A binder at this site had to suit two kinds of chemistry at once: nonpolar side chains that favor burial, and charged ones that are costly to take out of water. On the target, an oxidoreductase FAD/NAD(P)-binding domain-containing protein from Cryobacterium sp. TMS1-20-1, isoleucines, alanines and prolines lay among an aspartate, an arginine and lysines. The binder was a nanobody (VHH) of 117 residues, numbered sequentially along the chain rather than by an antibody scheme.

Target sequence: MFTENARTSPRVVLIAAGIGVAPIRSLLETVSFAPGHATVLLRSHSVGDTYLVDELTDLCRLRGAQLRVIAGKRPKGVSTWLPADAAKAGITLKKIVPELTSSDIYICGPRPWTDAVVRDARSGGVPKKQIHYERFDW

Starting nanobody: QVQLQESGGGLVQPGGSLRLSCAASGSTISGNSVGWYRQAPGKQREPVAISFSSGFIFYAEPVKGRFTISRDNAQNKVYLQMNSLKPEDTAVYYCWLRNEATGRESWGQGTQVTVSS

Computed backbone of the complex, before any changes:
């Protein structure tokens, strides 16, 4: 379970895939932020595929967080956490969340996907101490 | 080859709205990634809103909540609804299509959007 140790910014970015949605949803209930200072990114296989999407939509609305669903399959052997077409177009975590470097980043998902998200965040200039993650080995 | 024709640009006051349209020919938008880029004077072309073939919709942060991209597959068109326009939205807006089978990108000629008092 994530904790708020080492927070360096009032802004947070919560990023989830697969069963990692549940820990991120729990974090969204308790993490401290002012309205407009949180972004939640959900990675799913297809549009409308996530069983917690409606619940997260309501919670984000209630707390003033932004929810964005990133739909699409990750082909085998692809090193990006984004759908292949978005990655080919040069879309990065920094482009999705321009305030990335002034945010604490919380990531939960499968190990290779989580590692790819961390790499993208680091390439976008986020220091290691602002990145908090938990991986699932499959 | 693929041709993209934009329309709907123009001069509008701050707070106003415009709807950009892009008609595609020579390829279907179904199954492909389509969207809008813009280029302001002295700046690089940047993505504004993209409807990816995967179903992911990207909005640049300055336009999120104000702009909406949509498709009409039957008419082979892509739209950008632009609300609450600001002077910093002034740019040439380009329609973009990436053929996902070939990787080939196509661009329209651009349509000018000017937001000024």
């Amino acid at each position: 379970m994530f904790t708020e140790n080492a927070r360096t910014s009032p802004r947070v970015v919560l990023i989830a895939a697969g069963i990692g949605v549940a820990p991120i949803r729990s974090l969204l209930e308790t993490v401290s932020f002012a309205p407009g200072h949180a972004t939640v990114l959900l990675r799913s296989h297809s549009v409308g595929d996530t069983y917690l999407v409606d619940e997260l939509t309501d919670l984000c609305r209630l707390r003033g967080a932004q929810l964005r669903v990133i739909a699409g399959k990750r082909p085998k052997g692809v090193s990006t956490w984004l759908p292949a077409d978005a990655a080919k177009a040069g879309i990065t975590l920094k482009k999705i969340v321009p305030e990335l470097t002034s945010s604490d980043i919380y990531i939960c998902g499968p190990r290779p996907w989580t590692d790819a998200v961390v790499r993208d965040a680091r390439s976008g200039g986020v220091p290691k101490k602002q990145i908090h993650y938990e991986r699932f080995d499959w | 080859q693929v041709q993209l024709q934009e329309s709907g640009g123009g001069l509008v006051q701050p707070g106003g709205s415009l709807r950009l349209s892009c008609a595609a020919s020579g390829s279907t938008i179904s199954g492909n990634s389509v969207g809008w880029y813009r280029q302001a004077p002295g700046k690089q072309r940047e993505p504004v809103a993209i409807s990816f073939s995967s179903g992911f919709i990207f909005y640049a942060e300055p336009v999120k909540g104000r702009f909406t991209i949509s498709r009409d597959n039957a008419q082979n068109k892509v739209y950008l609804q632009m609300n609450s326009l600001k002077p910093e939205d002034t740019a040439v807006y380009y329609c973009w299509l990436r053929n996902e089978a070939t990787g080939r990108e196509s661009w329209g000629q651009g349509t000018q959007v000017t937001v000024s008092s």

All structures and effects on binding came from a computer model, and none was measured. Each mutant was built on and compared with the parent sequence, meaning the best design up to that point.

In the starting complex, the nanobody's CDR2 laid F52, F56 and F58 against largely nonpolar target surface, while its S53 and S54 hydrogen-bonded to target D85, a helix residue. In CDR3, R98 sat near target K88 and E100 near target D85, both pairings of like charges.

## Mutant 1: F58→Y and E100→D

F58→Y in CDR2, together with E100→D in CDR3, was predicted to weaken binding greatly. F58 had rested against target I91, K95 and I96, and E100 had been near target D85. Tyrosine added a hydroxyl that might be awkward to bury, while aspartate kept the negative charge on a shorter arm. The model could not place this mutant reliably, and neither edit could be blamed individually.

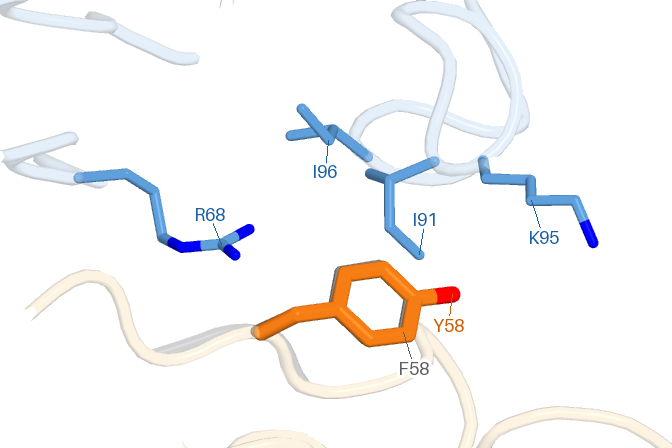
F58→Y is shown with target R68, I91, K95 and I96; in the close-ups, the old side chain is gray, the new one orange and the target's residues blue. In every panel, a dashed line is a polar contact in that particular model; a bond that most other predictions lack is treated as absent in the text.

## Mutant 2: G55→M and E100→Y

With G55→M in CDR2 and E100→Y, computed binding went down sharply. G55 had made no lasting contact with the target, but glycine permits backbone turns that methionine resists. Tyrosine removed the negative charge near target D85 and brought in a bulky ring. Either change could have mattered, and no dependable complex emerged to tell them apart.

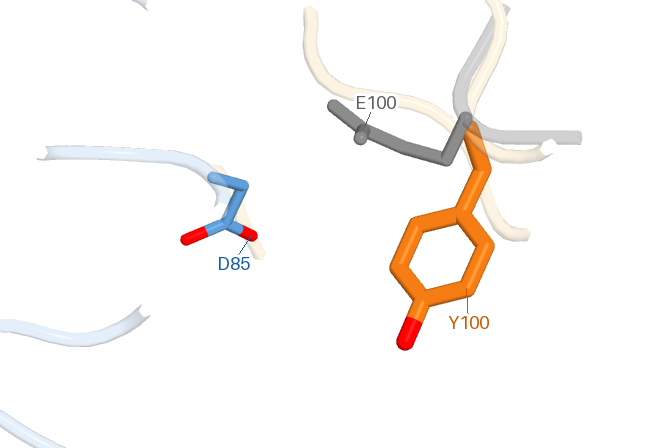
E100→Y is shown near target D85, with the mutant laid onto the parent's pose.

## Mutant 3: S33→G and F56→M

The mutant carrying S33→G in CDR1 and F56→M in CDR2 was expected to be a much weaker binder. S33 had only grazed target D85, whereas F56 had lain against target I70 and A86. Methionine is nonpolar too, but lacks a flat, rigid face, and glycine may have loosened CDR1. The binding geometry became uncertain, so both explanations remained conjecture.

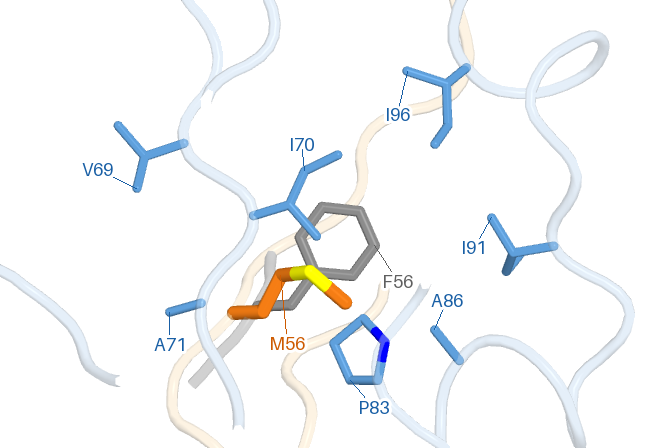
F56→M is shown among target V69, I70, A71, P83, A86, I91 and I96, with the mutant laid onto the parent's pose.

## Mutant 4: S54→K

S54→K alone was computed to be strongly unfavorable. This CDR2 serine had touched target P83 and formed both backbone and side-chain hydrogen bonds with target D85. A lysine near an aspartate might seem attractive, yet the model found no convincing way to dock the mutant. The position probably needed a compact hydroxyl more than an opposite charge.

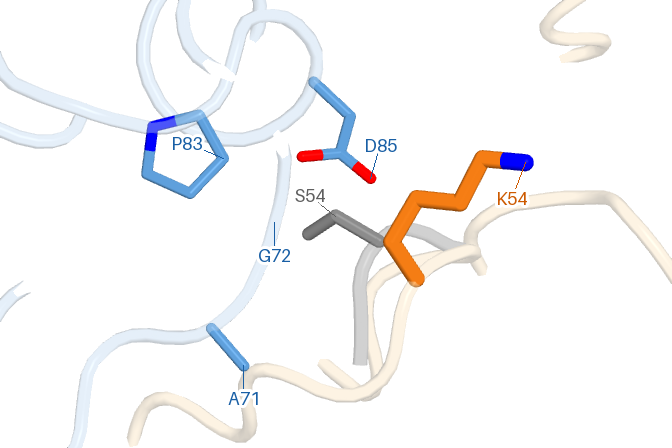
S54→K is shown with target A71, G72, P83 and D85.

## Mutant 5: I29→V and I57→W

Predicted affinity was higher with I29→V in CDR1 and I57→W in CDR2. Neither isoleucine had engaged the target consistently, and V29 did not either. W57, however, lay against R68 on a target strand and made a backbone hydrogen bond with it. Tryptophan's broad ring is well suited to an arginine side chain.

The neighboring F56 also gained contacts with target R68, P83 and I96. Binder S54 lost its contact with target P83, and the like-charge pairing of binder R98 with target K88 eased. The contacts pointed toward W57, although the edits were not separated here. Both were carried into the new parent sequence.

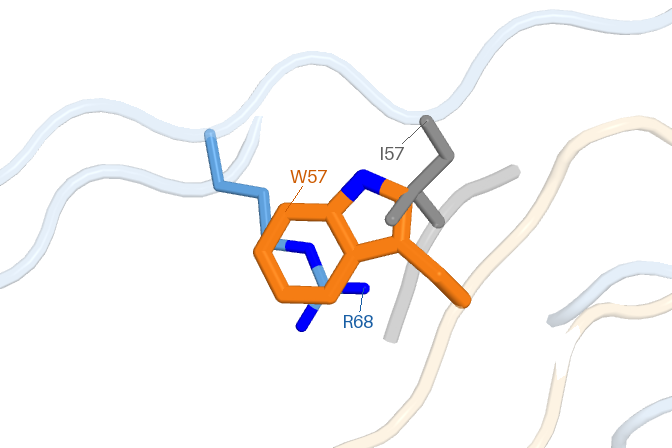
I57→W is shown beside target R68.

## Mutant 6: N99→D

N99→D in CDR3 left computed binding essentially unchanged. Neither asparagine nor aspartate maintained contact with the target, so the added charge apparently had little to attract or repel. The parent sequence kept N99.

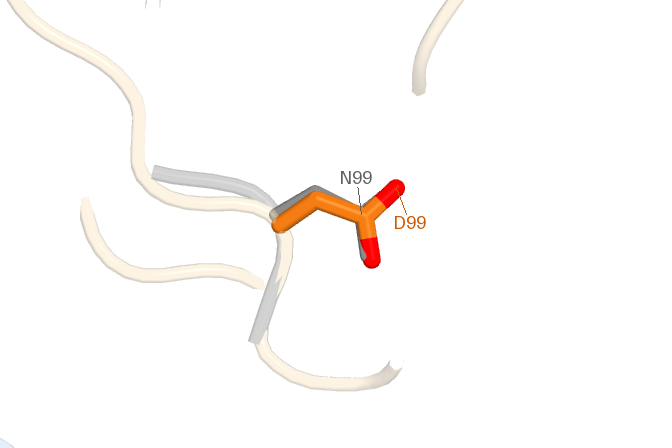
N99→D is shown, with no target residue close enough to be drawn.

## Mutant 7: R98→Q

Predicted affinity was far lower after R98→Q. In the current parent sequence, this CDR3 arginine lay against target D85 and K88 and hydrogen-bonded to the backbone of D85. The glutamine mutant had no trustworthy placement. Glutamine can donate hydrogen bonds, but it is shorter and neutral, which suggested that arginine's reach or charge mattered despite the nearby lysine.

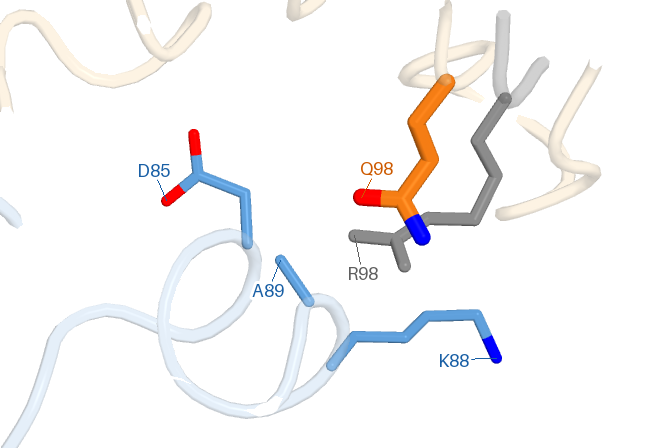
R98→Q is shown with target D85, K88 and A89.

## Mutant 8: S33→T

The CDR1 edit S33→T was predicted to weaken binding severely. Serine's light brush with target D85 did not explain so large an effect, and the mutant gave no reliable complex to inspect. Threonine keeps the hydroxyl but adds a methyl group, so the position may have been sensitive to exact shape, perhaps within the nanobody's own loops.

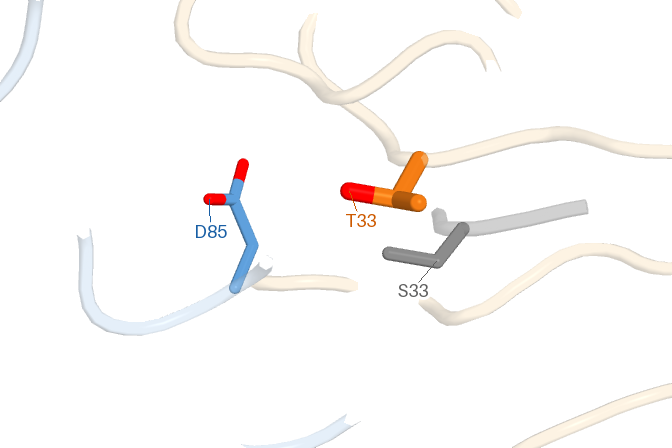
S33→T is shown near target D85.

## Mutant 9: F52→L and S53→A

Combining F52→L and S53→A in CDR2 was computed to be highly unfavorable. F52 had spanned target D85, A86, A89 and I91, but leucine reached only the first two. S53 had made backbone and side-chain hydrogen bonds with D85, which alanine merely skimmed.

Binder R98 also lost its hold on target D85 and again faced the like charge of target K88, while binder F56 left target P83. New contacts from binder F56 to target I91 and binder W96 to target A89 evidently did not compensate. Reduced nonpolar coverage and lost hydrogen bonds could both have contributed.

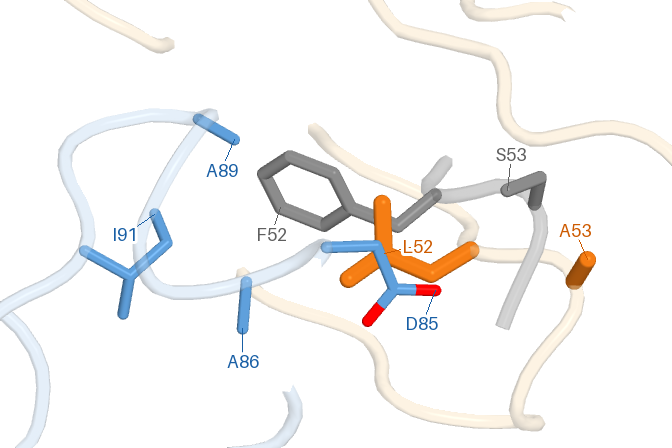
F52→L and S53→A are shown with target D85, A86, A89 and I91.

## Mutant 10: E100→Y

When E100→Y was made on its own, computed binding fell steeply. Removing a glutamate from beside target D85 should have relieved repulsion, yet the model could no longer settle on a complex. The parent's contacts did not account for this. With aspartate also having fared poorly, though in a pair of edits, the position may have needed glutamate's combination of length and charge.

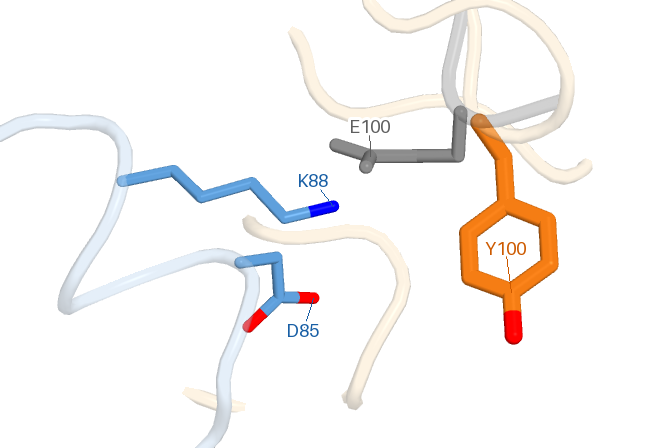
E100→Y is shown with target D85 and K88, with the mutant laid onto the parent's pose.

## Mutant 11: S53→K

S53→K was predicted to strengthen binding. Lysine gave up serine's side-chain hydrogen bond to target D85 but kept the backbone one. Nearby, binder E100 came into contact with D85 as binder R98 drew away from it.

No salt bridge appeared for K53, so the contacts left the gain largely unexplained. Its positive charge may have softened the repulsion between binder E100 and target D85, something the alanine tried earlier could not have done. K53 joined the parent sequence.

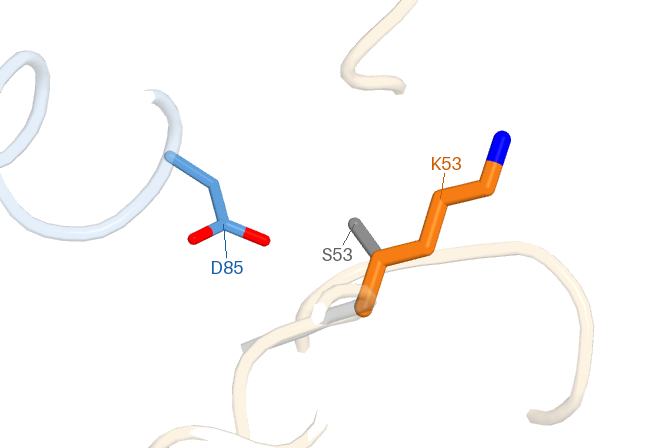
S53→K is shown beside target D85.

## Mutant 12: S54→T and F58→N

Two CDR2 edits, S54→T and F58→N, gave a mutant expected to be a far weaker binder. S54 had been hydrogen-bonded to target D85, and F58 had covered target I91 and K95. Threonine's extra methyl may have crowded position 54, as lysine's bulk may have done, while small, polar asparagine was a poor substitute for a nonpolar ring. The docking was too uncertain to favor either explanation.

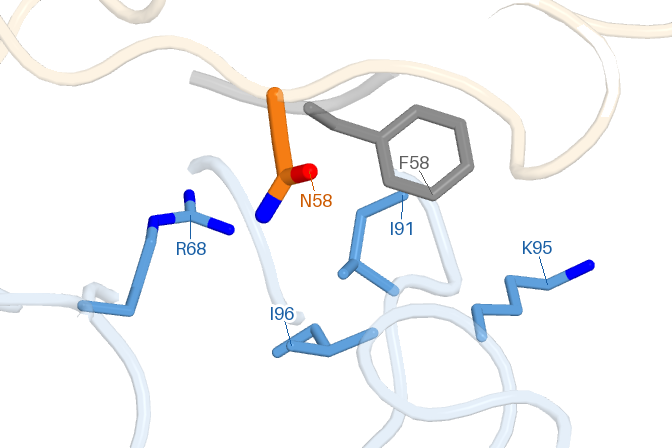
F58→N is shown with target R68, I91, K95 and I96, with the mutant laid onto the parent's pose.

## Mutant 13: W57→D

With W57→D, predicted affinity was lower. Aspartate could in principle have paired with target R68, but it made no persistent target contact, and both tryptophan's packing and the backbone hydrogen bond disappeared. Binder F56 lost target R68, L82 and P83, and binder K64 came near the like charge of R68. Contacts regained by binder S54 with target P83 and binder F58 with target I96 were not enough.

This single edit supported a role for W57 in the earlier gain. R68 seemed better served by a broad ring than by either isoleucine or a short acid, and the parent sequence kept its tryptophan.

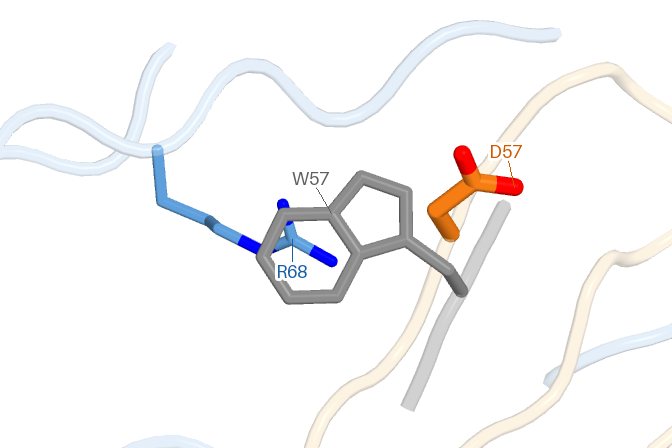
W57→D is shown beside target R68.

## Mutant 14: S33→A and F52→L

Computed binding dropped a long way with S33→A and F52→L. Alanine removed the hydroxyl from a residue at the fringe of target D85, and leucine replaced the ring that had covered target D85, A86, A89 and I91. The model offered no credible arrangement for the pair. Both positions had featured in earlier predicted losses, but neither of these substitutions was tested alone.

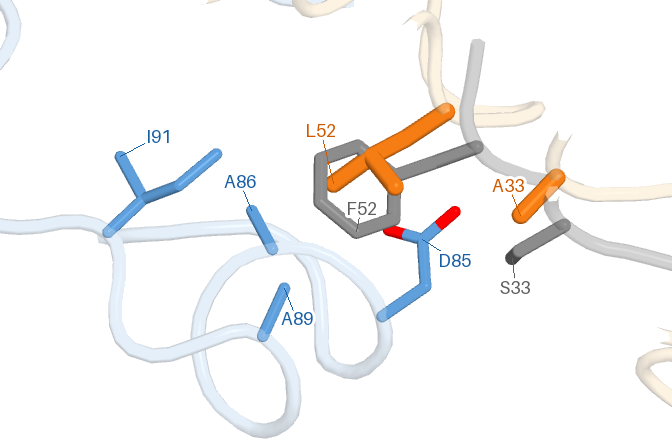
F52→L and S33→A are shown with target D85, A86, A89 and I91.

## Mutant 15: I50→Y

The CDR2 edit I50→Y was computed to be favorable. Isoleucine had made no regular contact with the target, whereas the longer tyrosine reached target A89 and I91, alongside binder F52. Its ring probably extended the cover over this nonpolar patch. Binder S54 also regained target P83, and binder E100 formed a salt bridge with target K88. Y50 was retained.

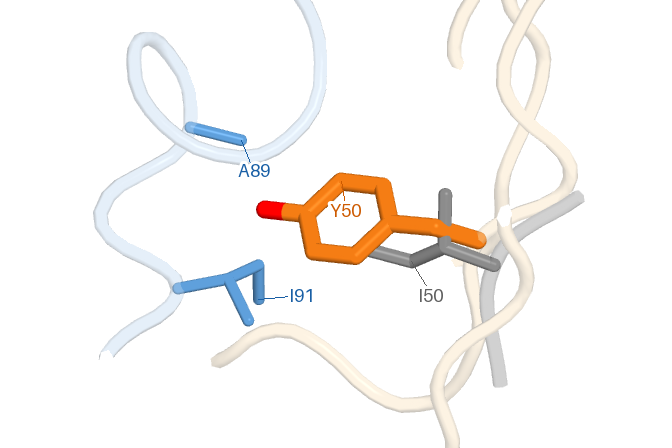
I50→Y is shown with target A89 and I91.

## The resulting design

Mutant 15 was the best design overall, carrying I29→V, I50→Y, S53→K and I57→W. Its interface was modelled with confidence, and its predicted affinity was far higher than that of the starting nanobody.

Final nanobody: QVQLQESGGGLVQPGGSLRLSCAASGSTVSGNSVGWYRQAPGKQREPVAYSFKSGFWFYAEPVKGRFTISRDNAQNKVYLQMNSLKPEDTAVYYCWLRNEATGRESWGQGTQVTVSS

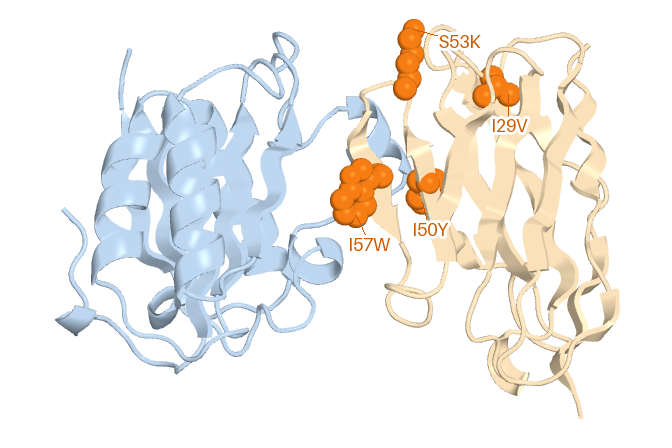
The whole final complex is shown with the target in pale blue, the binder in pale orange and the side chains that differ from the start as orange spheres.

## What this target wanted from a binder

The predictions favored an aromatic-rich CDR2. The binder's Y50 and F52 shared target A89 and I91, F56 spread across a patch including target I70, L82, P83 and I96, W57 met target R68, and F58 covered target I91 and K95. Single edits supported Y50 and W57, while the case for the three phenylalanines rested on their contacts and on paired edits.

Around target D85 and K88, the predictions favored a small serine at binder position 54, lysine at 53 with its backbone hydrogen bond intact, arginine at 98 and glutamate at 100. Serine was also best left at 33, whereas 99 tolerated an acid.

They argued against shrinking the aromatic side chains, enlarging positions 33 or 54, and choosing residues by charge alone. Lysine at 54 and aspartate at 57 looked complementary to the target, and tyrosine at 100 removed an apparent repulsion, yet each was predicted to weaken binding.